The binder covers one face of the target where a greasy groove, lined by strands and loops, runs up against a helix edged with acidic residues. The target is a transcription termination/antitermination NusG family protein from Collinsella aerofaciens, possibly a single domain of it.

Target sequence: MLVWYVIQVINGREDVVRERIERMVPADAMQELFYPQYQTEIKVHGEWVNTTKPLFPGYLICDTADPRTVQQYLLRMDDFARVLSQDGQFVPLAKEEAQLIGSFTHRGGPRSAHERGPKRR

On the target, V6, L55, F56, Y59, L84, V91 and L93 supply the groove. Y38, T40 and K53 form a more polar strand edge, and the helix presents E96, E97, L100 and F104. The binder is a nanobody, numbered here sequentially from its first residue.

Starting binder sequence: EVQLVESGGGLVQAGGSLRLSCAASGSVSSFSKLGWYRQAPGKQRVVVASIINEETILYSNSVKGRFTISRDNAKNTVYLQMNSLKPEDTAVYYCWLMRGITGSYWGQGTQVTVSS

Folding the sequences together gives this model.
């Protein structure tokens, strides 16, 4: 069962660190890595415009079946990045949390846990 | 630990209104994200309405214009005002609060049934 795990990074470094993780971690160890965003509107010069904002600053979402291998690659990086754990165990997002994040980010949740869309592999 | 108690569900005729309440045992002002889920029979849970970072309110398209989410920090309560109810709104409605990406709390739900 593939589930989402959380990678903590330094707030403000999410995109840079995401790109570095994507280069370091083999594709067979990690199916997807993203910085969760939500769409909203802000007022600019009296007009409303669409914009995106971080849903959880300082956090990336990783779709992996093997968080231990992902963490081993993160330990080789100079950047701060770690898979969130509790009591020595990597803790995945609960199904409900993943569904909420999927709704806000328009991703629908972990791919192995959902009906697949058009093939894109 | 925070406990959530939903109330205000029940049976209502189509076109009617209900107000759901979610009382929290802790301060709701400490949660940056909160809202309501619903789950209809045989369907997946879907987000209905959310308050994100006290400034953004998001509604699903199916309820936009009919439902209003609000919070009362003094009463530690989240509300969902549901107007112009339709049979399609029949579901168990769940309150949820998130402090951070892993600090979330979920109610046990309240049944809403809209008869035609």

In the starting model, the binder's W96, M98 and I101 (CDR3) packed on greasy target residues, its E55 paired with the target's K53, and its S104 hydrogen-bonded to the target's E97. Structures and binding effects alike were calculated here, never measured. Each candidate was compared with the parent, the best design so far, and replaced it only if predicted to be better.

## Candidate 1: K33T/T56S/T102D

In the parent, K33 (CDR1) hydrogen-bonded to the backbone of the target's L55 and packed on L55 and F56. T56 (CDR2) packed on the target's Y38 and hydrogen-bonded to T40, while T102 (CDR3) only grazed E97. The three mutations together gave a predicted loss, and the parent stayed. T33 made no steady contact, S56 moved its hydrogen bond to Y38, and D102 packed on the target's L84. An acid set against a leucine, close to the acidic E97, is a plausible cause.

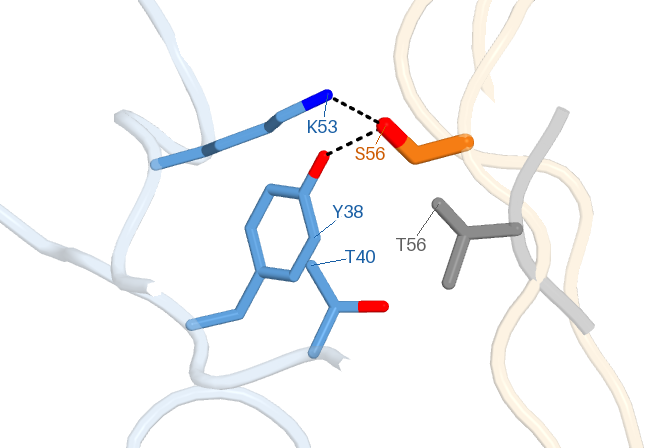
Close-up of T56S, with the old side chain gray, the new one orange and the target's Y38, T40 and K53 blue. Dashes in these pictures mark polar contacts in a single prediction; the text follows the consensus of the predictions, so the two can differ.

## Candidate 2: S32N/E54D/I101P

S32 (CDR1) and E54 (CDR2) had no steady target contact in the parent. I101 (CDR3) packed on the target's V6, F56, Y59 and I61. A predicted gain followed, so all three mutations were carried into the new parent. P101 kept V6, F56 and Y59 but gave up I61, and N32 and D54 still touched nothing steadily. Nearby, the binder's N53 now bonded to the backbone of the target's P54, and T56 bonded to Y38. Proline's rigidity may have steadied the loop, though the contacts do not prove it.

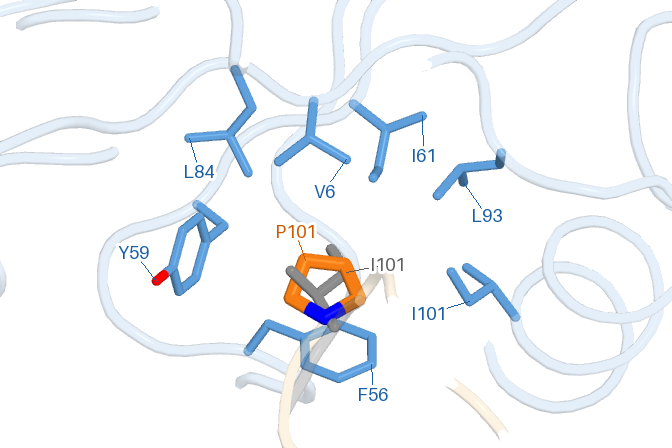
Close-up of I101P, with the target's V6, F56, Y59, I61, L84, L93 and I101.

## Candidate 3: S50R/I52F/W96F

Here the parent's S50 (CDR2) packed on the target's F104, I52 (CDR2) on Y38, L55 and F104, and W96 (CDR3) on L100 and F104. The result was a large predicted loss, and the parent was kept. The model could not place this binder with confidence, so its new contacts are unknown. Arginine's size and charge beside the aromatic F104 may have been hard to fit, but the mutations were not separated.

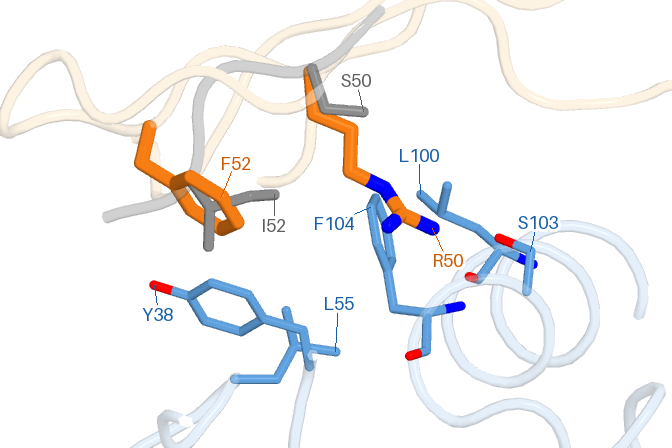
Close-up of I52F and S50R, laid onto the earlier design's pose, with the target's Y38, L55, L100, S103 and F104.

## Candidate 4: I52V/G100F/G103E

I52 again packed on the target's Y38, L55 and F104. In CDR3, G100 lightly touched F56, and the backbone of G103 hydrogen-bonded to E97. This candidate also suffered a large predicted loss and was dropped. No reliable placement emerged, so nothing can be said of the new contacts. The likeliest problem is charge, since E103 would put an acid next to the target's acidic E97.

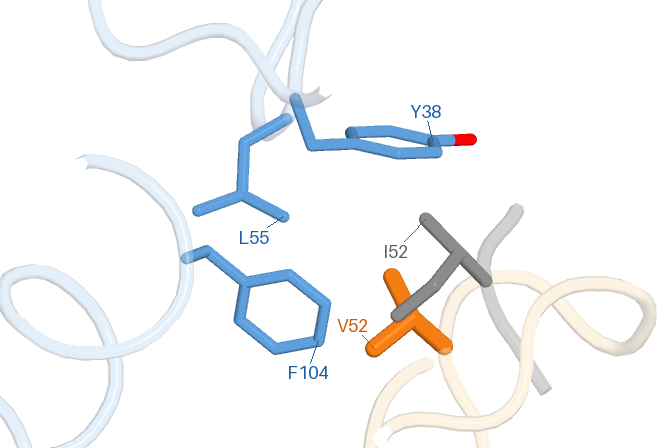
Close-up of I52V, with the target's Y38, L55 and F104.

## Candidate 5: K33A/I52L/T102L

K33 still held the backbone of the target's L55 and packed on L55 and F56, I52 kept its three contacts, and T102 packed on L93. Together the mutations brought a predicted gain, and all three passed to the new parent. L102 packed on the target's L84, V91 and L93, and its backbone bonded to E97. L52 kept the contacts of I52, while A33 merely grazed L100. The pose shifted, and N32 took over the bond to the L55 backbone. The binder's E55 lost its salt bridge with K53. Leucine's greasy side chain suits this groove, which probably helped.

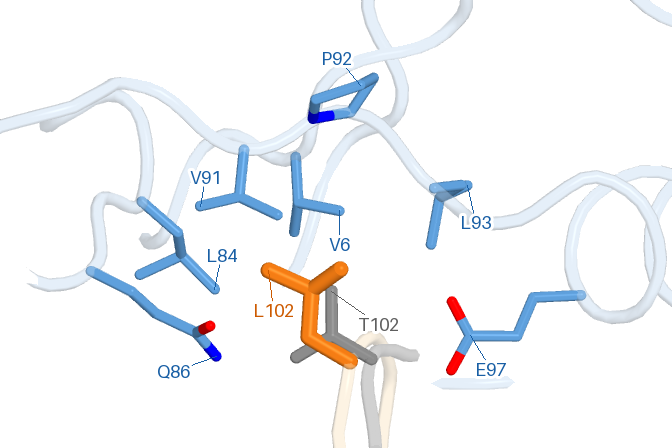
Close-up of T102L, with the target's V6, L84, Q86, V91, P92, L93 and E97.

## Candidate 6: A33Q/S50A/P101W

A33 grazed the target's L100, S50 grazed L100 and F104, and P101 packed on V6, F56 and Y59. The prediction was a large loss, leaving the parent in place. W101 actually touched more of the target, adding L84, L93 and E97, and Q33 packed on F56. Yet the pose shifted, N32 lost both its hydrogen bond to the L55 backbone and its packing on F56, and L52 came away from F104. Tryptophan's bulk may have pushed the binder out of its better position.

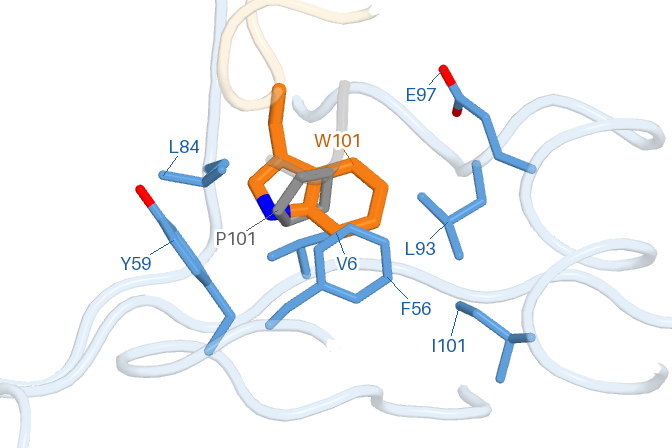
Close-up of P101W, with the target's V6, F56, Y59, L84, L93, E97 and I101.

## Candidate 7: T56L/Y59R/S104N

T56 packed on the target's Y38 and T40 and hydrogen-bonded to T40. Y59 (CDR2) had no steady contact, and S104 (CDR3) hydrogen-bonded to E97. A predicted loss was the outcome, and the parent held. L56 packed on Y38 and F104 without any hydrogen bond, R59 formed a salt bridge with the target's E115, and N104 kept the bond to E97. The binder's D54 let go of Y38 and K53, with E55 pairing with K53 instead. Leucine cannot replace threonine's hydrogen bond, which may account for part of the loss.

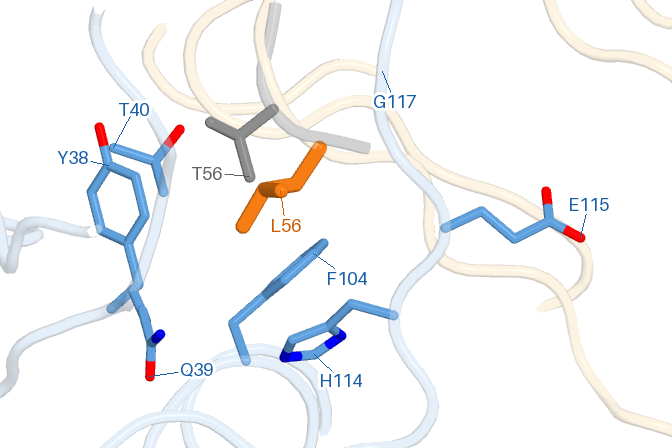
Close-up of T56L, with the target's Y38, Q39, T40, F104, H114, E115 and G117.

## Candidate 8: N32W/D54V/Y59V

N32 bonded to the backbone of the target's L55 and packed on F56. D54 formed a salt bridge with K53 and a hydrogen bond with Y38, and Y59 touched nothing steadily. These mutations led to a predicted loss and were not adopted. W32 packed on F56 and Y59 but dropped the hydrogen bond, while V54 and V59 made no steady contact. Valine has no charge to offer K53, a likely contributor.

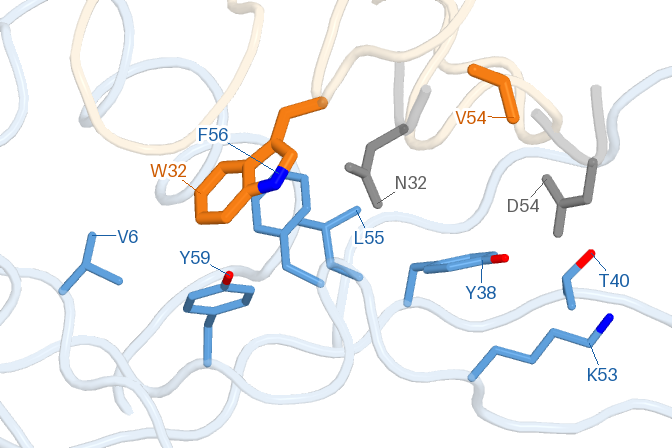
Close-up of N32W and D54V, with the target's V6, Y38, T40, K53, L55, F56 and Y59.

## Candidate 9: A33E/L52Y/Y59K

A33 brushed the target's L100, L52 packed on Y38, L55 and F104, and Y59 had no steady contact. A large predicted loss ruled the candidate out. The modelled pose was too uncertain to read contacts from. One plausible reason is that E33 would bring a charge to a spot beside the greasy L100.

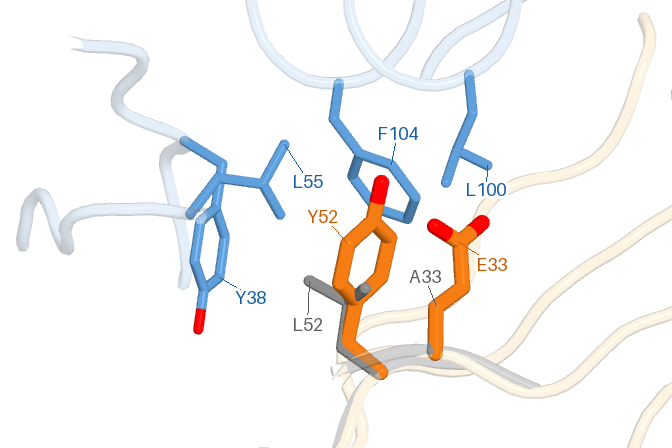
Close-up of L52Y and A33E, laid onto the earlier design's pose, with the target's Y38, L55, L100 and F104.

## Candidate 10: I57D/M98K/L102F

I57 (CDR2) had no steady contact. M98 (CDR3) packed on the target's F56, E97 and L100, and L102 packed on L84, V91 and L93 with a backbone bond to E97. The parent survived, as the change was a predicted loss. K98 gained a salt bridge with E97 but lost L100. F102 added V6 but lost the backbone bond, and D57 only skimmed R116 and G117. Lysine is a poorer match than methionine for the greasy L100, and the new salt bridge apparently did not compensate.

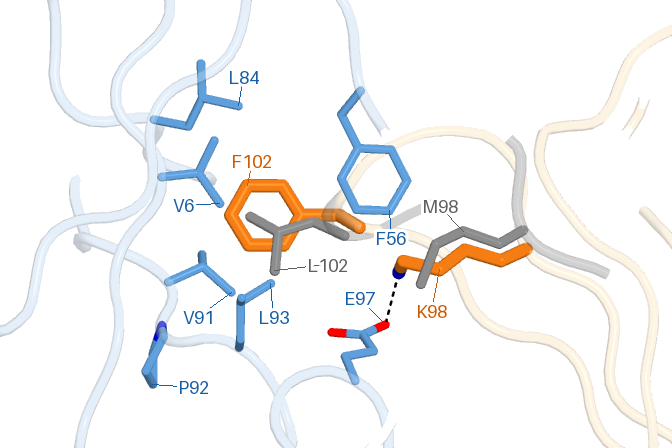
Close-up of L102F and M98K, with the target's V6, F56, L84, V91, P92, L93 and E97.

## Candidate 11: I57F/G100Y/S104G

I57 touched nothing steadily, G100 grazed the target's F56, and S104 hydrogen-bonded to E97. What followed was a large predicted loss, so the parent remained. Y100 packed on F56 and Y59 and bonded to Y59 and to the backbone of P57, and F57 skimmed P118, K119 and R121. G104 had no steady contact. Glycine has no side chain with which to hold E97, a probable part of the cost.

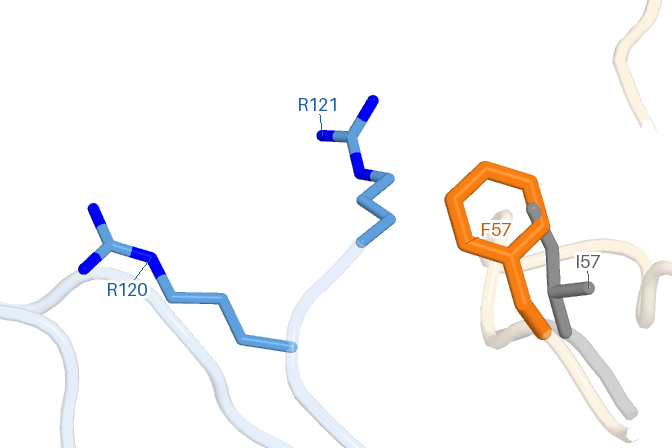
Close-up of I57F, with the target's R120 and R121.

## Candidate 12: N32K/L102P/S104Y

N32 held the backbone of the target's L55, L102 filled the space by L84, V91 and L93, and S104 bonded to E97. The outcome was a large predicted loss, and none of the mutations was kept. K32 retained the bond to L55, but P102 only skimmed its neighbours, and Y104 packed on E96, E97 and L100 without a hydrogen bond. The binder's R45 also lost its salt bridge with E96. Proline offers less greasy surface than leucine, which may have weakened this corner.

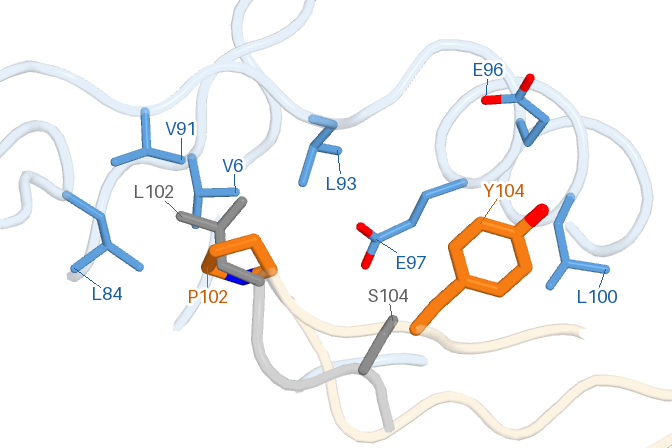
Close-up of L102P and S104Y, with the target's V6, L84, V91, L93, E96, E97 and L100.

## Candidate 13: L58K/G103T/S104T

L58 (CDR2) packed on the target's S103 and F104, G103 grazed E97, and S104 hydrogen-bonded to E97. The three mutations yielded a predicted gain and became part of the new parent. K58 bonded to the backbone of the target's Q39, T104 kept the bond to E97, and T103 still only grazed it. The pose shifted: A33 now packed on F104 and N53 bonded to Y38, while R45 lost its salt bridge with E96. Lysine's long polar side chain probably suited the strand edge.

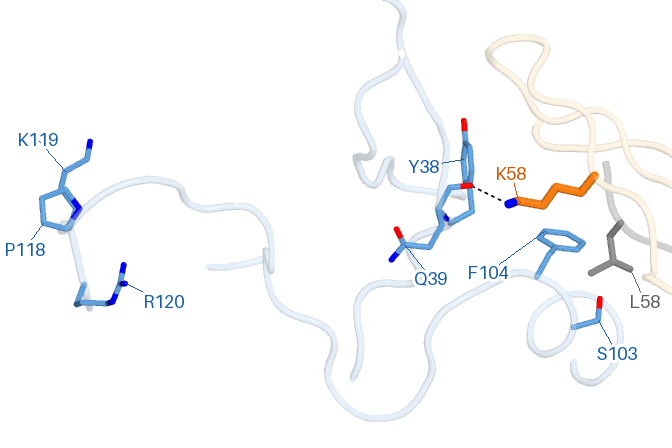
Close-up of L58K, with the target's Y38, Q39, S103, F104, P118, K119 and R120.

## Candidate 14: V28I/S30D/I57K

V28 and S30 (CDR1) and I57 (CDR2) all lacked steady target contacts. The prediction showed neither gain nor loss, and the parent was retained. The replacements made no steady contacts either, which fits the flat result.

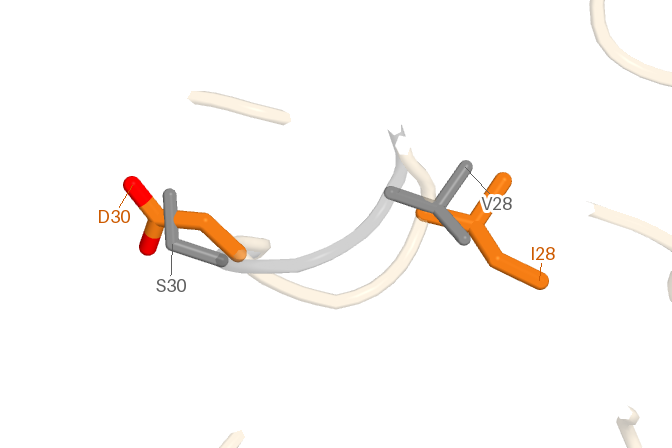
Close-up of V28I and S30D, with no target residue near enough to be drawn.

## Candidate 15: N32R/A33P/L102M

N32 bonded to the backbone of the target's L55, A33 packed on F104, and L102 packed on V6, L84, V91 and L93 with its backbone bonded to E97. Together the changes produced a predicted loss and were set aside. R32 barely met F56 and lost the L55 bond. P33 packed on L55, F56 and F104, while M102 kept its greasy neighbours but not the backbone bond. The two missing hydrogen bonds probably outweighed the extra packing.

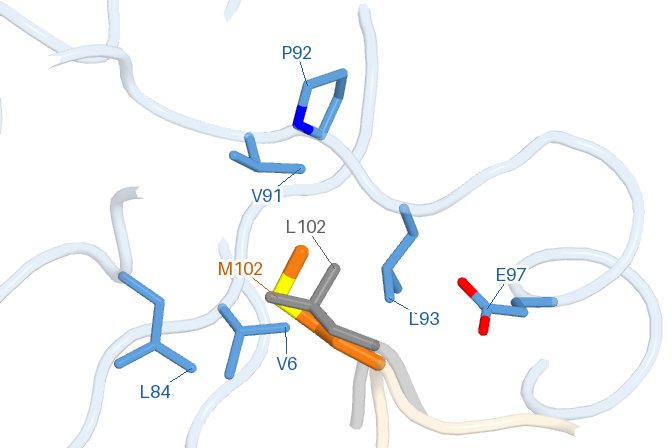
Close-up of L102M, with the target's V6, L84, V91, P92, L93 and E97.

## Candidate 16: L52P/W96Y/T103K

L52 packed on the target's Y38 and F104, W96 on L100 and F104, and T103 grazed E97. No predicted gain or loss of note resulted, and the parent was left unchanged. P52 and Y96 both lost F104, and K103 still only grazed E97. The binder's S50 picked up F104 and its Y37 picked up L100, but N53 lost Y38. These exchanges may simply have cancelled out.

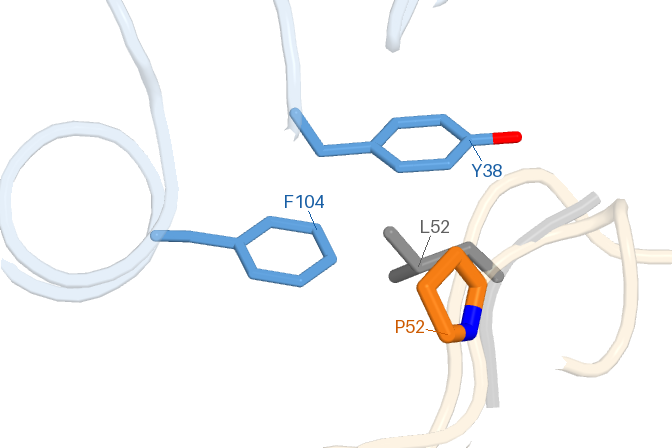
Close-up of L52P, with the target's Y38 and F104.

## Final design and lessons

The best design was the parent set by candidate 13, with a large predicted gain over the start. It carries S32N, K33A, I52L, E54D, L58K, I101P, T102L, G103T and S104T.

Final binder sequence: EVQLVESGGGLVQAGGSLRLSCAASGSVSSFNALGWYRQAPGKQRVVVASILNDETIKYSNSVKGRFTISRDNAKNTVYLQMNSLKPEDTAVYYCWLMRGPLTTYWGQGTQVTVSS

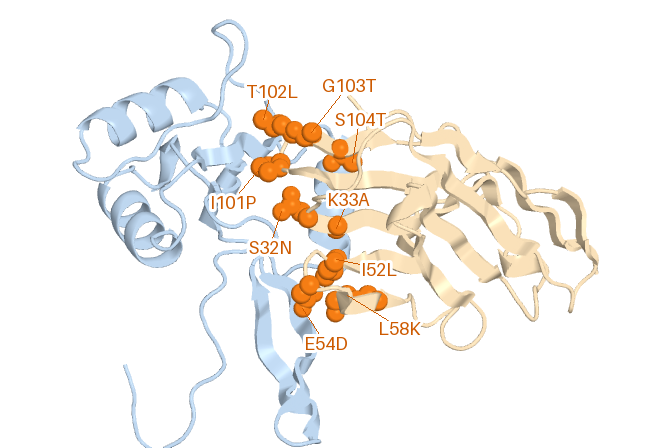
The whole final complex, target pale blue and binder pale orange, with the side chains that differ from the start as orange spheres.

The predictions favored a binder whose CDR3 fills the target's groove. Position 102 did best as leucine, against L84, V91 and L93; aspartate, phenylalanine, proline and methionine all appeared in losing candidates. Position 101 favored compact proline over tryptophan, and M98 and W96 served the greasy side of the helix, though tyrosine at 96 was tolerated in one mixed candidate. Position 104 called for a small side chain that can hydrogen-bond to E97, such as serine or threonine. Acid at 103 is best avoided beside E97.

Around the edge, N32 held the backbone of L55, D54 paired with K53, T56 bonded to T40, and K58 reached the backbone of Q39. Leucine or isoleucine suited position 52, and small alanine suited 33. Large side chains at position 100 came only with large predicted losses. Because mutations were always tested in threes, these preferences are leads, not isolated effects. More contact was no guarantee either: W101 and Y100 both touched more of the target in candidates that fared much worse.